A tryptophan on a strand of the target was the landmark of this site, with a light-chain tyrosine and leucine resting against it in the starting design. The target was the Arf-GAP domain of Xenopus laevis Arf-GAP with GTPase, ANK repeat and PH domain-containing protein 1, and the binder was an antibody Fv.

Target sequence: ALALQSIRNLPGNSHCVDCDAQSPDWASLNLGALMCIECSGIHRNLGTHLSRVRSLDLDDWPPELIKVMSAIGNELANSVWEGSSQGHVKPCSESPREEKERWIRAKYEQRLFLSPLPCRD

Starting Fv: VH: EVQLVESGAEVKKPGSSVKVSCKASGDTSSNLVISWVRQAPGQGLEWMGGIKVSSGTTNYAQKFQGRVTITADESTSTAYMELSSLRSEDTAVYYCARLTAGDDDSDSNAAYLDVWGQGTTVTVSS VL: QSALTQPASVSGSLGQSVTISCTGSSSDVIRLDYVSWYQQHPGKAPNLMIYDNNRASGVSNRFSGSKSGNTASLTISGLQAEDEADYYCSSLASKFRVVFGGGTKLTVL

Binder residues are marked HC (heavy chain) or LC (light chain), and unmarked residues are the target's. Numbering is sequential along each chain. All structures and outcomes here are computed predictions, plausible but never verified by measurement.

## Candidate 1: HC S108N

Bottom line on HC S108N: predicted binding improved, and the edit was kept. The serine, in CDR-H3, had only grazed Arg44. Asparagine lay against Arg44 and Val53 and hydrogen-bonded to the Val53 backbone, probably because its amide reached farther than the hydroxyl.

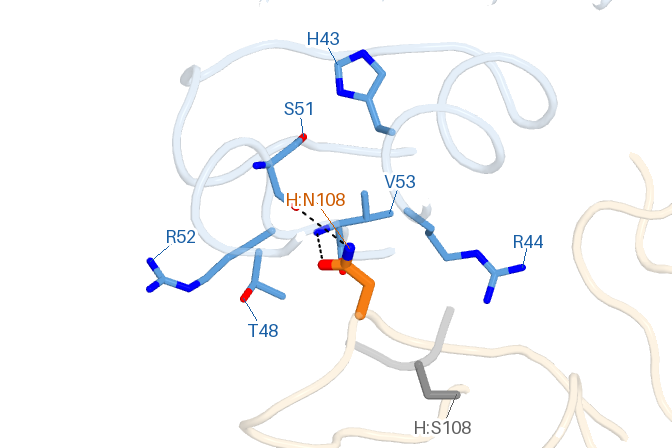
HC S108N near Arg44 and Val53, with the old side chain gray, the new one orange and target residues blue. In every panel, a dashed line is a polar contact in that particular model; only those that persist from model to model count as bonds in the text.

## Candidate 2: HC N31S and HC A101S

The HC N31S plus HC A101S variant was a slightly better predicted binder than the running best, and both edits were carried forward. In CDR-H1, HC Ser31 traded a hydrogen bond to the Asp59 backbone for one from its own backbone to Asp60. In CDR-H3, HC Ser101 gave up alanine's contact with Leu58 and bonded to Asp59. Hydroxyls suit these acids, but neither edit was tested alone.

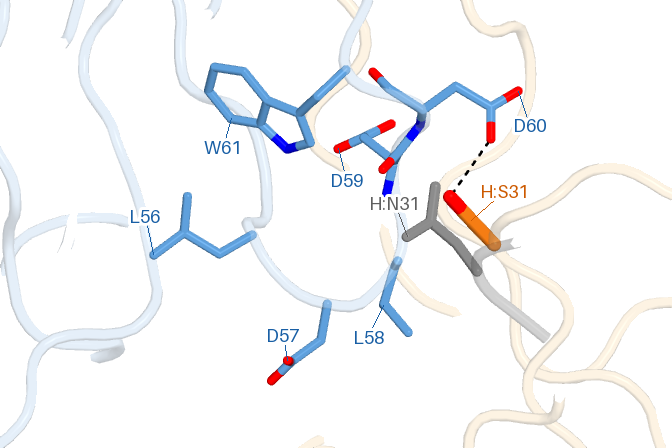
HC N31S beside Leu58, Asp59 and Asp60.

## Candidate 3: HC S30Y and HC K52Y

Next came HC S30Y with HC K52Y, and predicted affinity fell sharply. HC Tyr30 reached Ala1 and Leu4, holding Asp60 only through its backbone. In CDR-H2, HC Tyr52 leaned on Asp57 but lost lysine's hydrogen bonds to the Leu56 and Asp57 backbone. Either ring may have disrupted this polar patch.

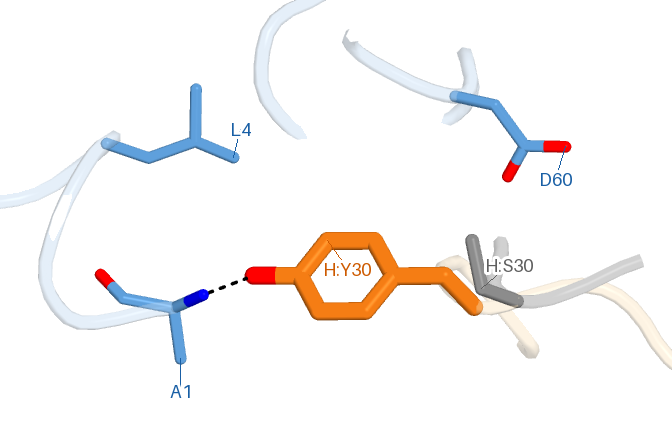
HC S30Y with Ala1, Leu4 and Asp60.

## Candidate 4: LC I30G

With LC I30G in place, the target was predicted to be engaged about as well as by the running best. This CDR-L1 position lost its contact with Ile37, which was apparently dispensable. The edit was not kept.

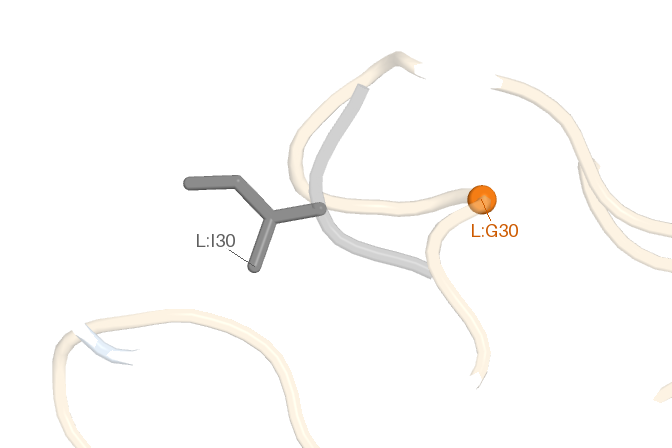
LC I30G, with the old binder laid onto the new pose and no target residue close enough to draw.

## Candidate 5: HC S106F and LC D33Q

The HC S106F plus LC D33Q variant was probably a weaker binder than the running best in the model. HC Phe106, like the serine, only brushed Arg52. LC Gln33 removed a like-charge pairing with Glu38 but reduced the Arg97 salt bridge to a hydrogen bond, possibly a poor trade, though neither edit was isolated.

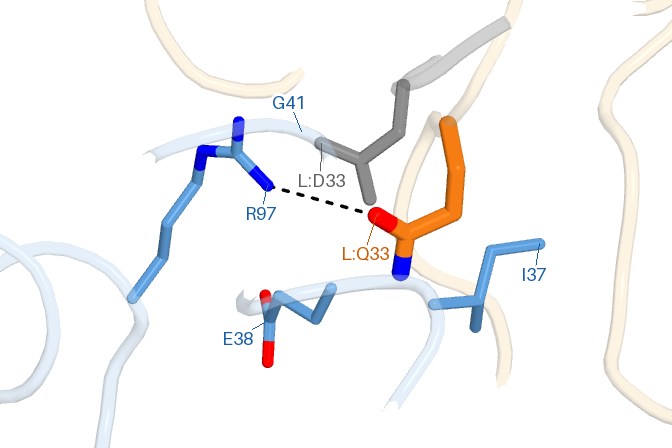
LC D33Q among Ile37, Glu38, Gly41 and Arg97.

## Candidate 6: HC N108R and LC D52E

Bottom line on HC N108R with LC D52E: predicted binding was about the same, and neither was kept. HC Asn108 only skimmed Val53 in the running best at this stage, and arginine made similarly faint contact with Arg44 and Asn45. In CDR-L2, LC Glu52 lost the salt bridge to Arg44, while HC Ser101 gained a hydrogen bond to that arginine, perhaps compensating.

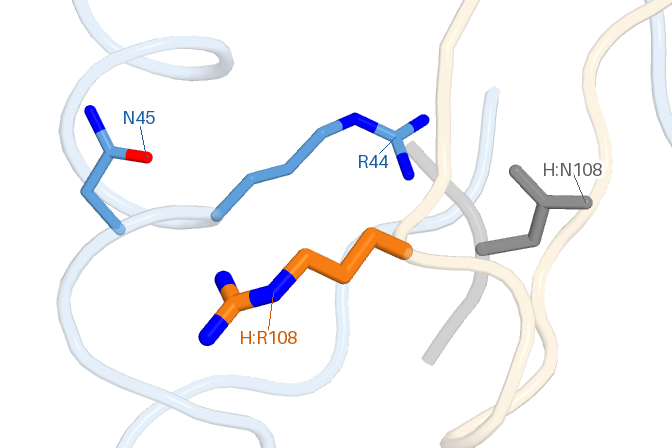
HC N108R near Arg44 and Asn45, with the old binder laid onto the new pose.

## Candidate 7: HC S101R

Against this target, the HC S101R variant was a better predicted binder and became the running best. Serine had offered just a hydrogen bond to Asp59. Arginine formed a salt bridge there, lay against Trp26, Leu58 and Asp59, and bonded to the Val53 backbone. Its long stem and charged tip seemed to suit a spot where hydrophobic residues adjoin an acid. Nearby, HC Ser106 gained a bond to Asp59, and HC Asp107 a salt bridge with Arg54.

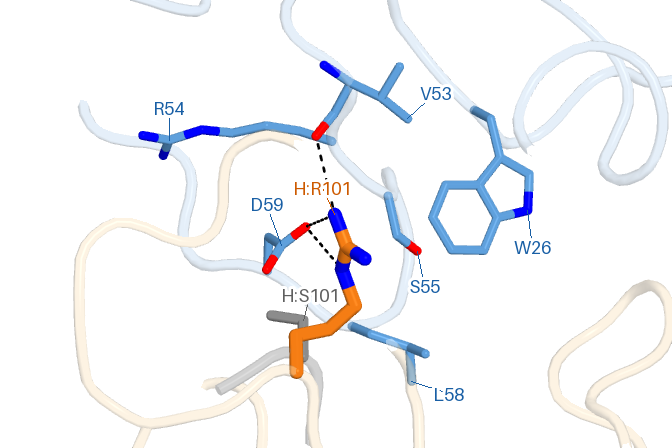
HC S101R with Trp26, Val53, Leu58 and Asp59.

## Candidate 8: HC N108S

The reversion HC N108S followed, and predicted affinity dropped steeply. By now HC Asn108 nestled against Arg44, Thr48 and Val53. Its side chain bonded to the Ser51 and Val53 backbone, and its own backbone to Arg44 and Val53. Serine held no steady contact, presumably being too short to anchor the loop.

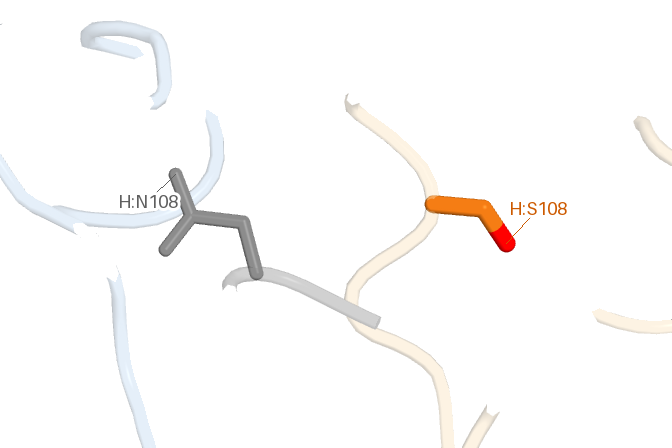
HC N108S, with the old binder overlaid on the new pose and no target residue within drawing range.

## Candidate 9: HC N108G and LC D33G

With HC N108G and LC D33G in place, modelled binding was far worse than for the running best. HC Gly108 only grazed Trp26 and Arg44, LC Gly33 lost every steady contact including the Arg97 salt bridge, and the pose shifted. This pair alone could not apportion the loss.

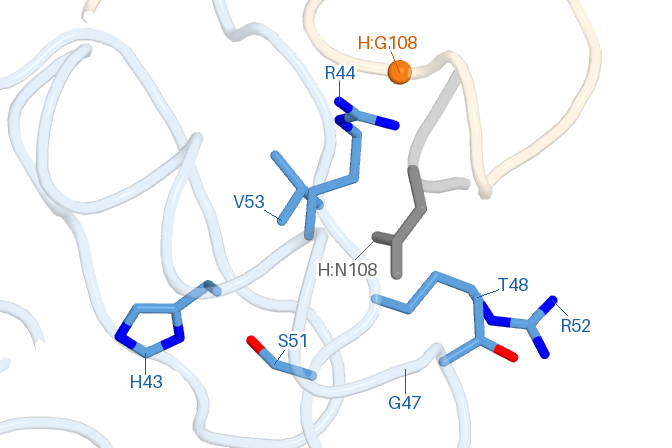
HC N108G near Arg44, Thr48, Ser51 and Val53.

## Candidate 10: HC S106N and LC Y34T

The HC S106N plus LC Y34T variant was predicted to be a much weaker binder than the running best. HC Asn106 lost the bond to Asp59. LC Tyr34 had covered Trp26, Ile37 and Arg44 and bonded to Ser40, whereas threonine reached only Ile37, and the Fv moved. Losing the ring is a plausible cause, but was not tested separately.

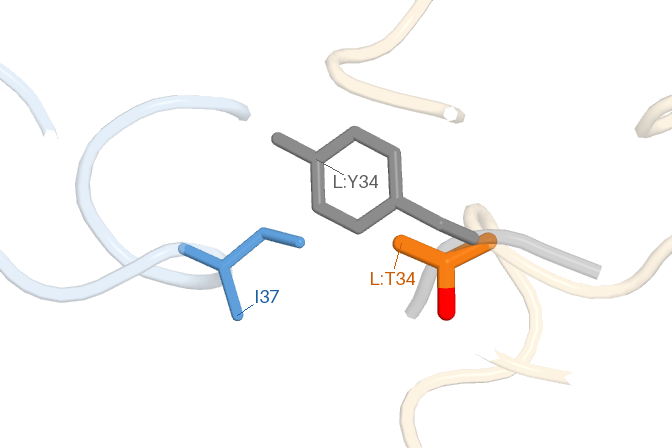
LC Y34T beside Ile37, with the old binder laid onto the new pose.

## Candidate 11: HC S106D

Bottom line on HC S106D: predicted binding was essentially unaffected, and serine stayed. Aspartate gave up the Asp59 hydrogen bond and scarcely met Thr48, suggesting that bond mattered little.

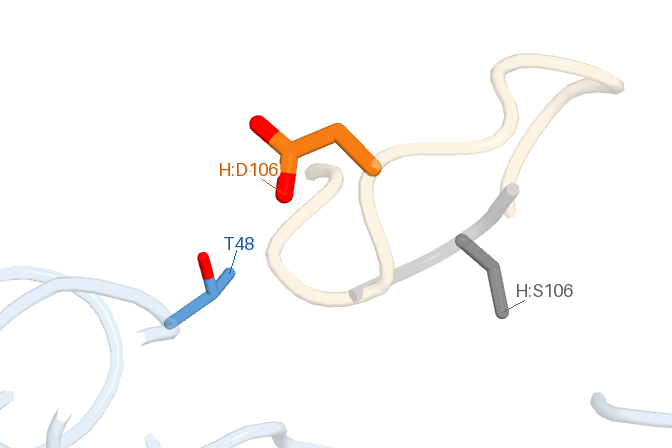
HC S106D near Thr48, with the old binder overlaid on the new pose.

## Candidate 12: HC S30R

The HC S30R variant was computed to be about as good a binder as the running best, and was not adopted. A salt bridge replaced the hydrogen bond to Asp60, but HC Asp105 lost its bridge to Arg54, perhaps cancelling any gain.

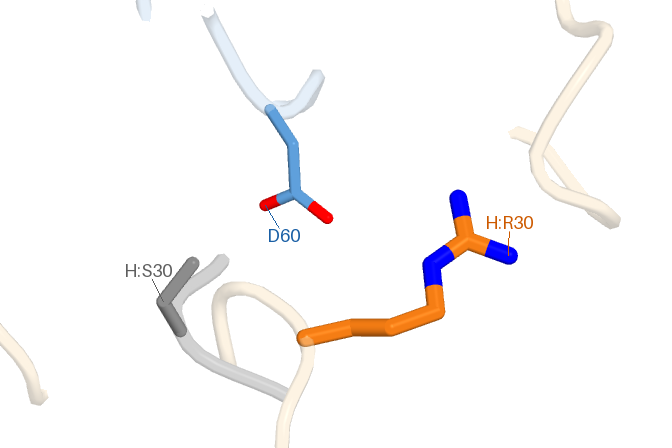
HC S30R beside Asp60.

## Candidate 13: LC A93I

Then came LC A93I, and predicted affinity held about level. Both side chains at this CDR-L3 position only brushed Ile37, so the extra bulk found little to bury. Alanine stayed.

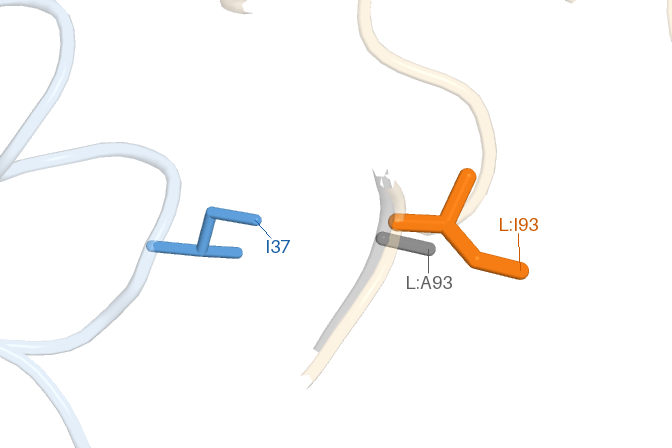
LC A93I near Ile37.

## Candidate 14: HC A111M

With HC A111M in place, the target was predicted to be engaged far less well than by the running best. Alanine had hardly reached Leu58, while methionine pressed on both Trp26 and Leu58. The pose shifted, however, and HC Ser30 and HC Ser31 lost hydrogen bonds to Asp60. The larger CDR-H3 side chain probably did not fit the existing arrangement.

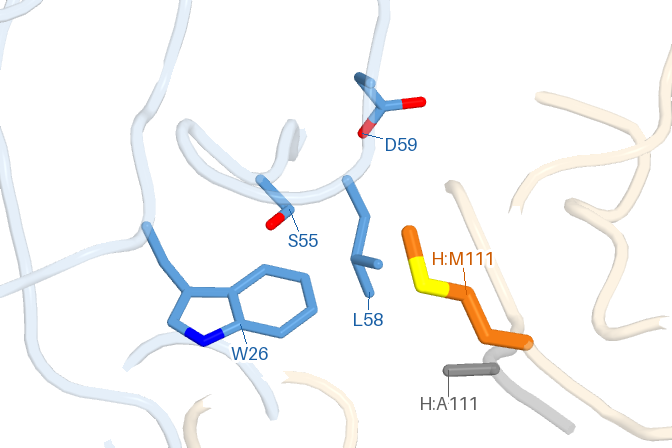
HC A111M with Trp26, Ser55, Leu58 and Asp59.

## Candidate 15: HC N108D and LC D33G

The HC N108D plus LC D33G variant was a far weaker binder than the running best in the model. HC Asp108 kept only a glancing contact with Arg44, LC Gly33 lost Arg97, and the pose changed. Aspartate matches asparagine in size but cannot donate hydrogen bonds to backbone carbonyls, which may explain part of the loss.

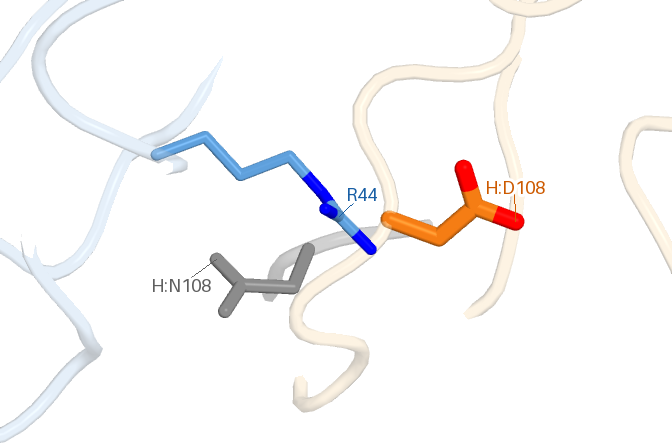
HC N108D near Arg44, with the old binder laid onto the new pose.

## Candidate 16: HC N108G

Bottom line on HC N108G alone: poorer predicted binding. Glycine lost asparagine's hydrogen-bond network and merely skimmed Val53. The drop was smaller than in candidate 9, suggesting that LC D33G had added a cost there.

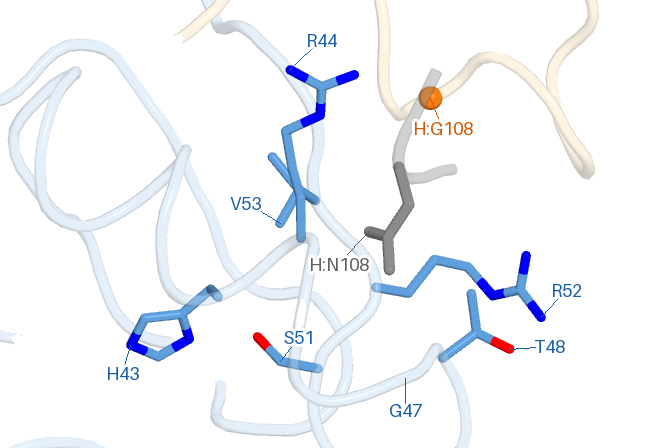
HC N108G with Arg44, Thr48, Ser51 and Val53.

## Candidate 17: HC N108F

Against this target, the HC N108F variant was a far worse predicted binder than the running best. The ring lay on Arg44, Gly47 and Thr48 but made none of asparagine's hydrogen bonds, and HC Arg101 lost its contacts with Trp26 and Val53. Packing apparently could not replace the polar fit.

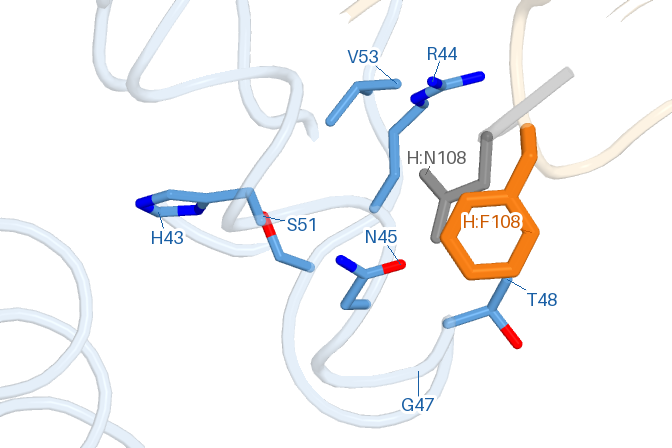
HC N108F beside Arg44, Gly47 and Thr48.

## Candidate 18: HC N108Y

HC N108Y was tried, and predicted affinity worsened greatly. Tyrosine made only faint contact with Arg44, and neighbouring HC Asp107 no longer rested on Arg52. The ring was probably too bulky to put its hydroxyl where the amide had bonded.

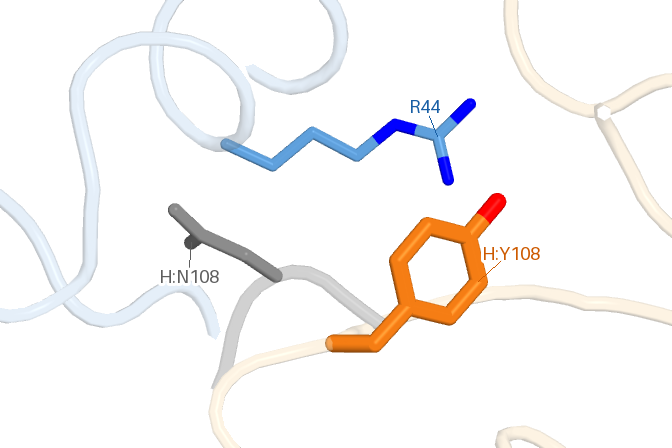
HC N108Y near Arg44, with the old binder overlaid on the new pose.

## The final design and what the target wants

The overall best was candidate 7, carrying HC N31S, HC A101R (by way of serine) and HC S108N. It was predicted to bind far better than the start, with a confidently modelled interface.

Final Fv: VH: EVQLVESGAEVKKPGSSVKVSCKASGDTSSSLVISWVRQAPGQGLEWMGGIKVSSGTTNYAQKFQGRVTITADESTSTAYMELSSLRSEDTAVYYCARLTRGDDDSDNNAAYLDVWGQGTTVTVSS VL: QSALTQPASVSGSLGQSVTISCTGSSSDVIRLDYVSWYQQHPGKAPNLMIYDNNRASGVSNRFSGSKSGNTASLTISGLQAEDEADYYCSSLASKFRVVFGGGTKLTVL

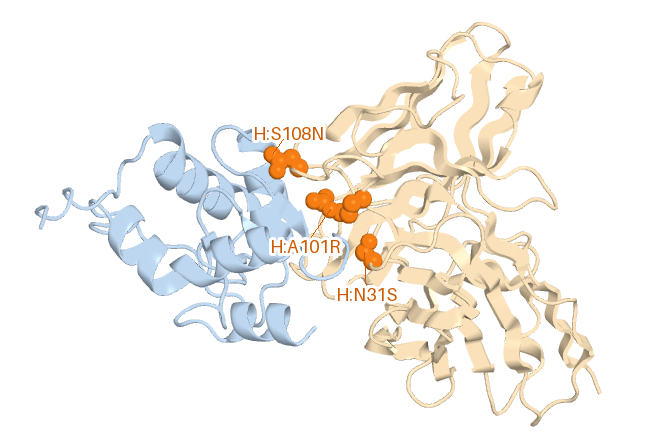
The whole final complex, with the target pale blue, the binder pale orange and side chains that differ from the start as orange spheres.

The predictions favored two CDR-H3 anchors: HC Arg101, spanning Trp26 and Leu58 while pairing with Asp59, and HC Asn108, a compact amide bonding to the Ser51 and Val53 backbone. Arginine at HC 108 was tolerated in an earlier paired edit, but once HC Arg101 was present, every candidate replacing the asparagine fared worse, whether with a small, acidic or aromatic residue.

Less directly, paired edits favored keeping an acid at LC 33 for Arg97, a tyrosine at LC 34 over Trp26 and Ile37, and hydrogen-bonding side chains at HC 31 and HC 52 along the stretch from Leu56 to Asp60. HC 30, HC 106, LC 30 and LC 93 each tolerated a single edit without benefit. The predictions argued against extra bulk at HC 111 and against tyrosines at HC 30 and HC 52 together, where new packing came at the expense of existing hydrogen bonds.